Student: The target is a protein adenylyltransferase from Methanocorpusculaceae, possibly just one domain of it: MSIRQTVLETLEHEYPYLQERFGLVQLRLFGSVSRGEDSEESDIDLLYIFKPEYETYQNLFALHEYLTELFGRKVDLVSEEWSGERFLSVVLQDAVTCSAGGMA

The starting design is a 76-residue minibinder: QSVEELREKVRFAVRQFAYNRFRDPLSPEQLEMLIERLYEILDELIDDVSDDEKAEEIVQYLFEKAKEIANEILNQ

A model of the two together, with the target as the first chain:
Amino acid sequence: MSIRQTVLETLEHEYPYLQERFGLVQLRLFGSVSRGEDSEESDIDLLYIFKPEYETYQNLFALHEYLTELFGRKVDLVSEEWSGERFLSVVLQDAVTCSAGGMA
Amino acid sequence: QSVEELREKVRFAVRQFAYNRFRDPLSPEQLEMLIERLYEILDELIDDVSDDEKAEEIVQYLFEKAKEIANEILNQ
């Protein structure tokens, strides 16, 4: 059974805190969970963008630790800014964006 | 925080950068080769690191080395 809906609801609820604490400009769910094709062994794949002043190795590590604890399973954080155009064009087709509209 | 805690965080950041930046065009095996070489460099540098500013400098240095090493791997 897919965890897609649970993950989306959790992210929507947490997003205001994630934005303030970790300086997120954007967070998106992608991969098998976003498509509802996940298994019990699937990572939760997330694309992120930080505000420039939050682009530190410590903030990245802290965000990863927080989300791993939050979901109780492995989280794969992928930087939109470090990623190539080809990779992004593929994954963005089915990505689900956490936004102020969804959280406001 | 201890040197071991700094090392853990830097290793994490280096791995994330390598995968994010080079998963196209490097294969998974080539990415692990890249990461292992970066970890060897980190192991030589980290014992002298005492604070976050120096650790961040090492992170940036390793990001630049990653570009060089990835090009070497692609040209093999």

Where do they meet?

Tutor: The binder's first and third helices surround the target's Y57. The first also covers the target's helical L60, F61 and H64, then reaches the strand from D76 to S79 and nearby W82. All structures here are computed, and each effect comes from comparing predicted interfaces rather than from measurement. Every step is judged against the reference, the best design so far.

Student: What does the replacement F17W do, in the binder's first helix?

Tutor: Predicted binding is much weaker. F17 rests against the target's W82, whereas with tryptophan no reliable arrangement of the complex emerges. The double ring may be too bulky here.

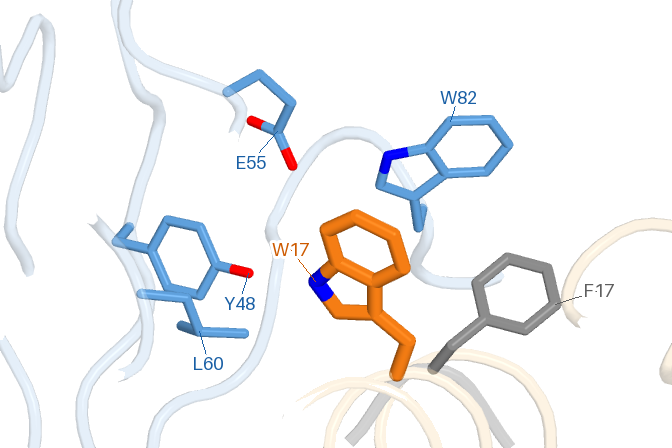
F17W is shown near the target's Y48, E55, L60 and W82, with the old side chain gray, the new one orange and target residues blue. In every panel, a dashed line is a polar contact in that particular model; the text follows the consensus of the predictions, so the two can differ.

Student: And Q16K, next door?

Tutor: That is a predicted loss. Lysine keeps glutamine's contact with the target's L60 and its hydrogen bond to the L77 backbone, adding a salt bridge to D76. Elsewhere, binder V10 leaves target Y57, and binder D24 trades its salt bridge with target R86 for backbone hydrogen bonds. These shifts may outweigh the new charge pair.

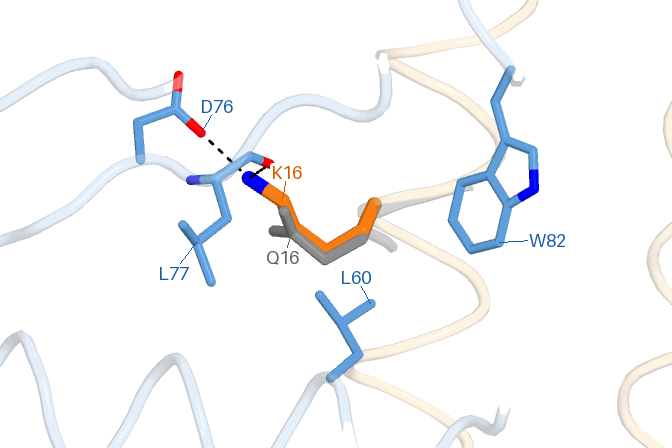
Q16K is shown with the target's L60, D76, L77 and W82.

Student: What about E56L, in the third helix?

Tutor: It is predicted to destabilize the complex greatly. The binder's E56 lies against the target's T56 and Y57 and hydrogen-bonds to the Y57 backbone. Leucine's side chain cannot make that bond, which may be why the variant has no dependable pose.

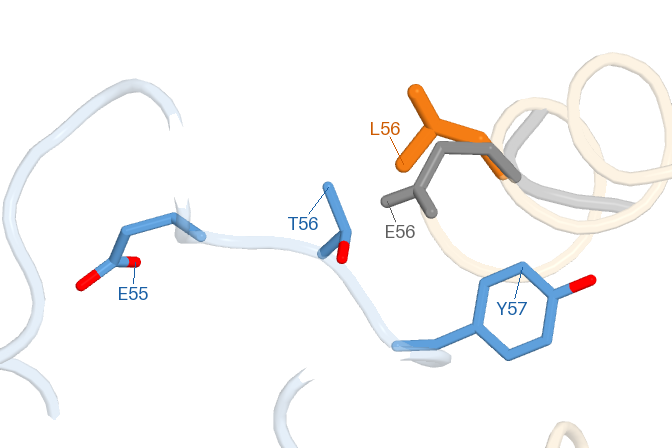
E56L, laid onto the reference pose, appears beside the target's E55, T56 and Y57.

Student: How does K9L fare?

Tutor: It brings a large predicted loss. The binder's K9 spans the target's Y57 and F61, while leucine touches Q58 and F61. Binder V10 also loses target Y57, binder E56 loses its backbone bond, and binder F63 leaves target W82. Lysine's long, flexible chain seems to fit better between the rings.

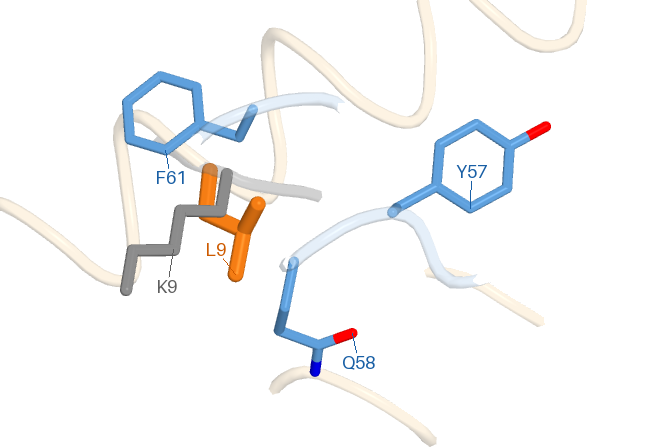
K9L is drawn with the target's Y57, Q58 and F61.

Student: Suppose position 17 takes tyrosine, F17Y?

Tutor: Predicted binding is stronger, and this becomes the reference. Tyrosine sits against the target's W82 just as phenylalanine does, so the contacts don't explain the gain. A single ring with an added hydroxyl apparently fits where tryptophan does not.

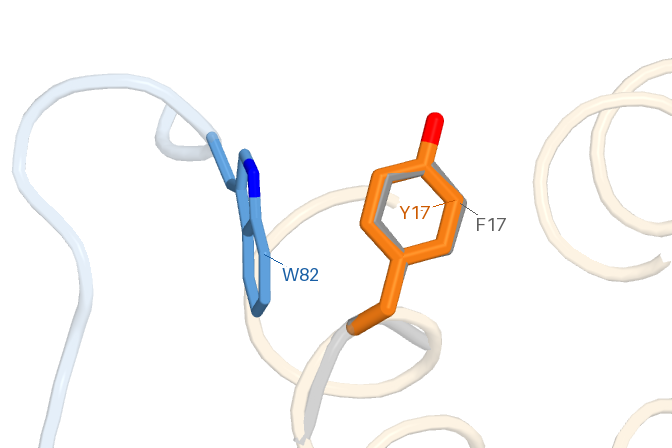
F17Y appears next to the target's W82.

Student: What happens with L6M, early in the first helix?

Tutor: A large predicted gain, so M6 joins Y17 in the reference. Leucine only grazes the target's Y57, but methionine packs against it, and binder Q1 gains a hydrogen bond to the same tyrosine. The longer, unbranched side chain probably reaches the ring more easily.

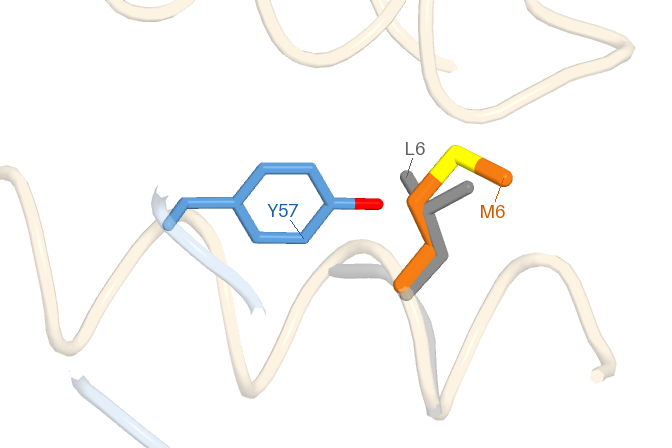
L6M is shown beside the target's Y57.

Student: And Q16K on this reference?

Tutor: Predicted binding is essentially unchanged, so Q16 stays. Lysine again keeps the target's L60 and L77 contacts and pairs with D76, this time without changes elsewhere. In neither background does that salt bridge yield a gain, perhaps because burying charges costs favorable contact with water.

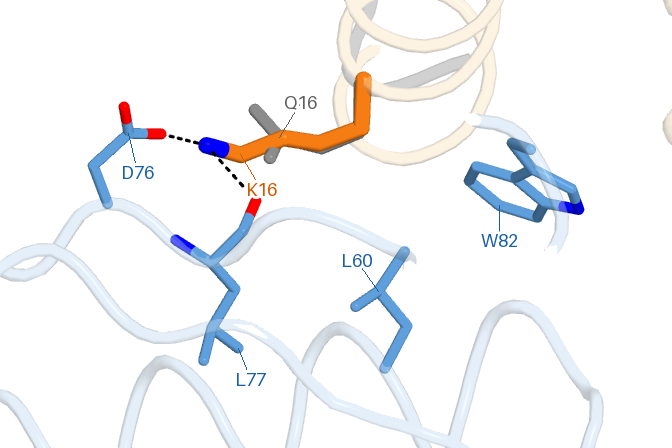
Q16K is drawn among the target's L60, D76, L77 and W82.

Student: What does N20D do?

Tutor: It is predicted to leave stability about level, and is not kept. Like asparagine, the similarly shaped aspartate touches the target's V78 and W82 and hydrogen-bonds to the S79 backbone. Extra packing on S79, and a bond from binder D24 to the target's F87 backbone, make no clear difference.

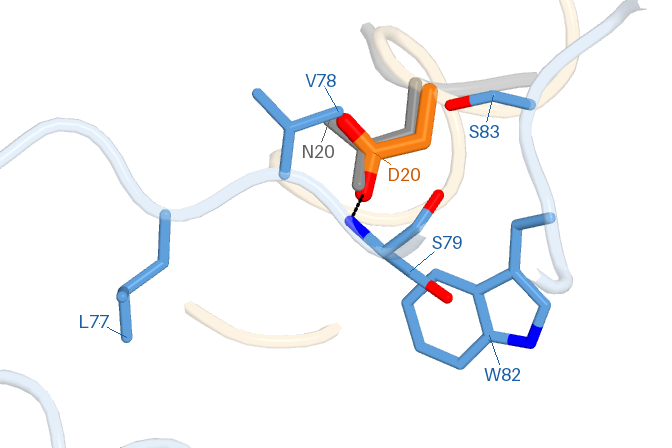
N20D is shown with the target's L77, V78, S79, W82 and S83.

Student: How about A13M, midway along the first helix?

Tutor: Predicted binding is far weaker. The binder's small A13 lies directly against the target's Y57, and with methionine no convincing complex forms in the prediction. There is probably too little room for a long side chain.

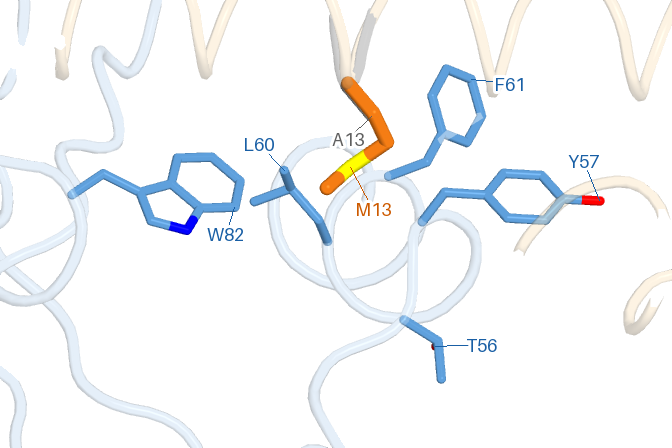
A13M, overlaid on the reference pose, appears with the target's T56, Y57, L60, F61 and W82.

Student: What comes of E56P?

Tutor: A large predicted loss, with the binder's placement left uncertain. Glutamate touches the target's T56 and bonds to the Y57 backbone. Proline, like leucine, lacks a polar side chain for that role, and it may also distort the third helix.

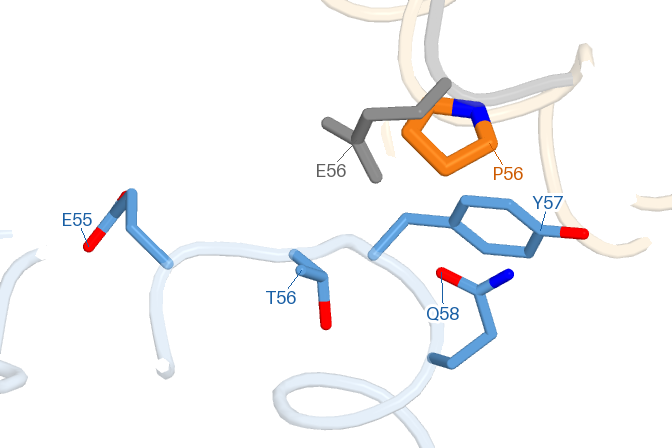
E56P is drawn near the target's E55, T56, Y57 and Q58.

Student: And D52Y, a turn earlier in that helix?

Tutor: It is predicted to destabilize the complex. The binder's D52 hydrogen-bonds to the target's Y57 and Q58 and nestles against Q58. Tyrosine gives up those contacts and merely brushes Y57, suggesting that a compact polar group suits this spot.

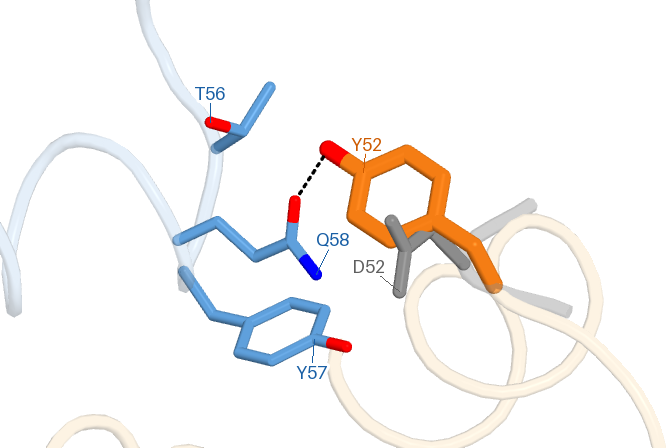
D52Y is shown with the target's T56, Y57 and Q58.

Student: What if position 13 takes threonine, A13T?

Tutor: There is no appreciable predicted change, and A13 remains. Threonine keeps alanine's contact with the target's Y57, while binder Q1 and K9 pick up target Q58 and binder D52 packs against Y57. The position seems to accept modest growth, though not methionine's length.

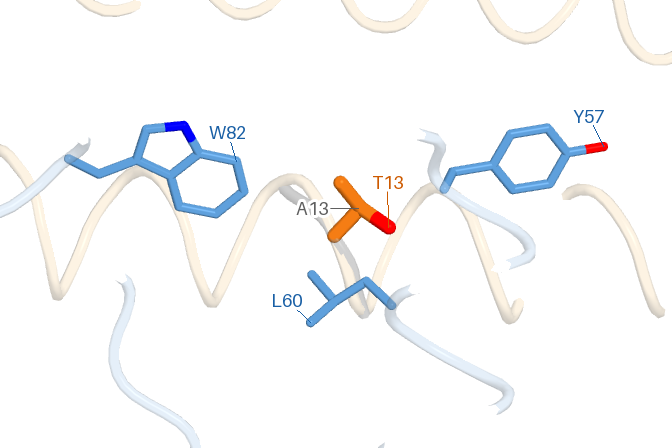
A13T appears with the target's Y57, L60 and W82.

Student: What about V59Y, in the third helix?

Tutor: Predicted binding is weaker. Both residues touch the target's Y57, but with tyrosine, binder Q1 loses its hydrogen bond to Y57 and binder N20 loses its bond to the target's S79 backbone. Despite new contacts with target S79 and F87, the larger ring may nudge the binder out of its fit.

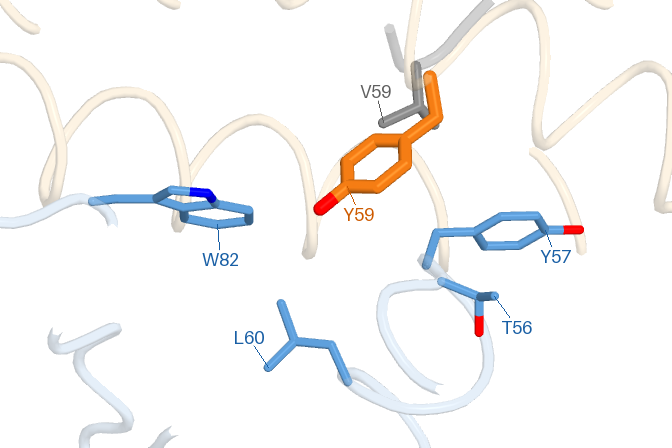
V59Y is drawn with the target's T56, Y57, L60 and W82.

Student: How does D52E compare?

Tutor: It gives a predicted loss. Glutamate retains aspartate's hydrogen bonds to the target's Y57 and Q58, yet binder Q1 no longer bonds to Y57. With the tyrosine result, this suggests that length matters here as well as polarity.

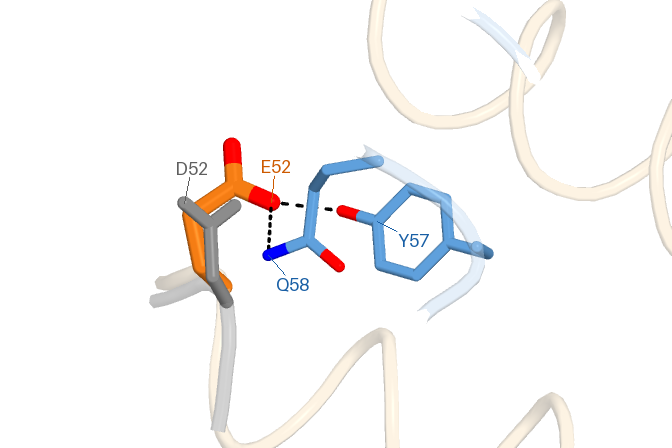
D52E is shown beside the target's Y57 and Q58.

Student: What does R21P do, late in the first helix?

Tutor: It is predicted to destabilize the complex severely. Arginine hardly touches the target's W82, and proline only skims W82, S83 and G84. However, binder Y17 and N20 both leave W82, and N20 shifts its backbone bond from target S79 to L77, while Y17 bonds to target E55. Proline probably bends the helix that positions them.

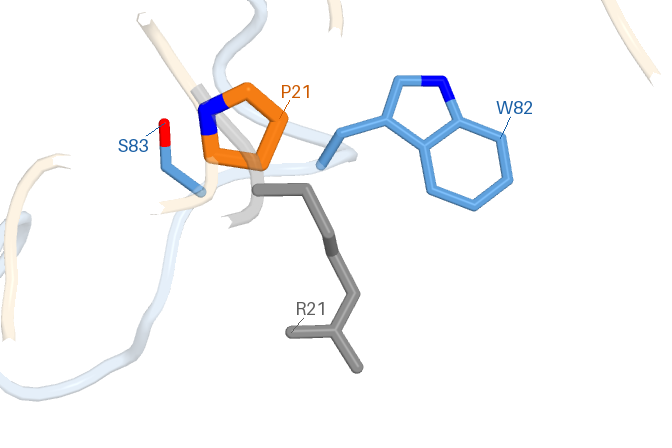
R21P appears near the target's W82 and S83.

Student: And K9W?

Tutor: Predicted binding is much weaker. Tryptophan keeps lysine's partners, the target's Y57 and F61, and adds Q58, but the whole binder shifts. Its Q1 and V10 lose target Y57, and its Y17 moves from target W82 to Y57. As with leucine, a less slender side chain appears to disturb the surrounding fit.

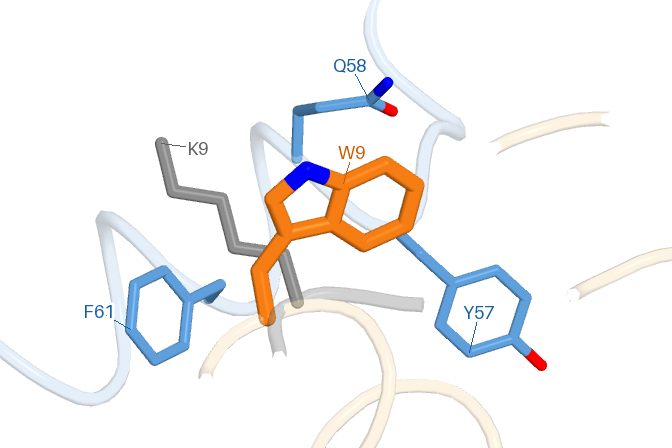
K9W is drawn among the target's Y57, Q58 and F61.

Student: What is the effect of E56I?

Tutor: Another large predicted loss, with no trustworthy pose. Isoleucine, like leucine and proline, removes the carboxylate beside the target's T56. The shared outcome points to glutamate's hydrogen bond with the target's Y57 backbone as an anchor.

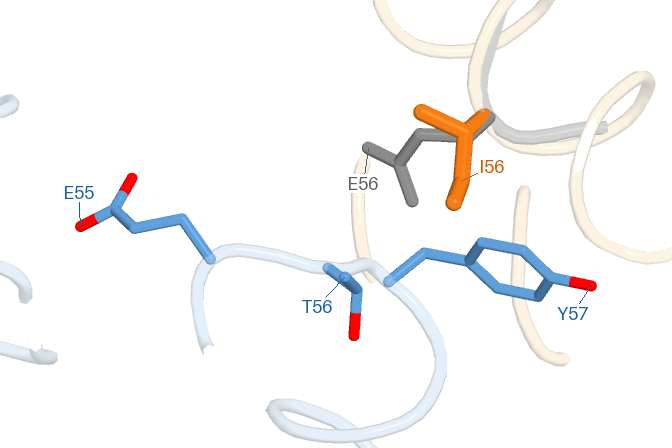
E56I, placed on the reference pose, is shown with the target's E55, T56 and Y57.

Student: And F12Y, in the first helix?

Tutor: Predicted binding stays about the same, so F12 is retained. Either ring covers the target's L60, F61 and H64, although binder Q16 slips off L60 in the variant. The hydroxyl seems tolerated without adding anything.

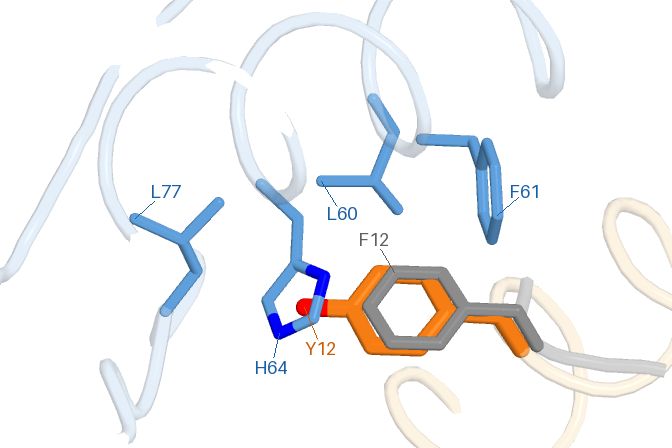
F12Y appears with the target's L60, F61, H64 and L77.

Student: Which design comes out best overall?

Tutor: The one carrying F17Y and L6M, whose predicted binding is much stronger than the starting design's, with a confidently modelled interface: QSVEEMREKVRFAVRQYAYNRFRDPLSPEQLEMLIERLYEILDELIDDVSDDEKAEEIVQYLFEKAKEIANEILNQ

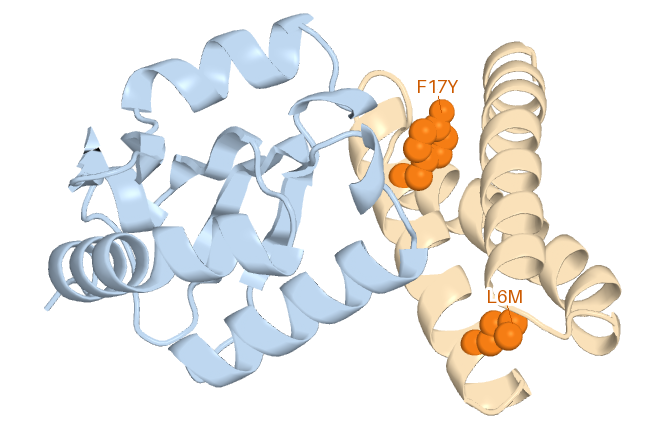
The whole final complex has the target in pale blue, the binder in pale orange and the side chains changed by L6M and F17Y as orange spheres.

Student: So what does this target want from a binder?

Tutor: The predictions favor a close fit around the target's Y57. On the binder, that means methionine reaching in from 6, flexible lysine at 9, small alanine or threonine at 13, and compact valine at 59. They also favor short aspartate at 52 for bonding to the target's Y57 and Q58, and glutamate at 56 for the Y57 backbone.

Further along, they favor a single aromatic ring at binder position 12 over the target's L60, F61 and H64, and tyrosine at 17 against W82. Polar residues at 16 and 20 meet the target's strand backbone, with no predicted benefit from added charge. What the predictions disfavor is extra bulk at 13, 52 or 59, tryptophan at 9 or 17, leucine at 9, nonpolar residues at 56, and proline at the helical positions 21 and 56.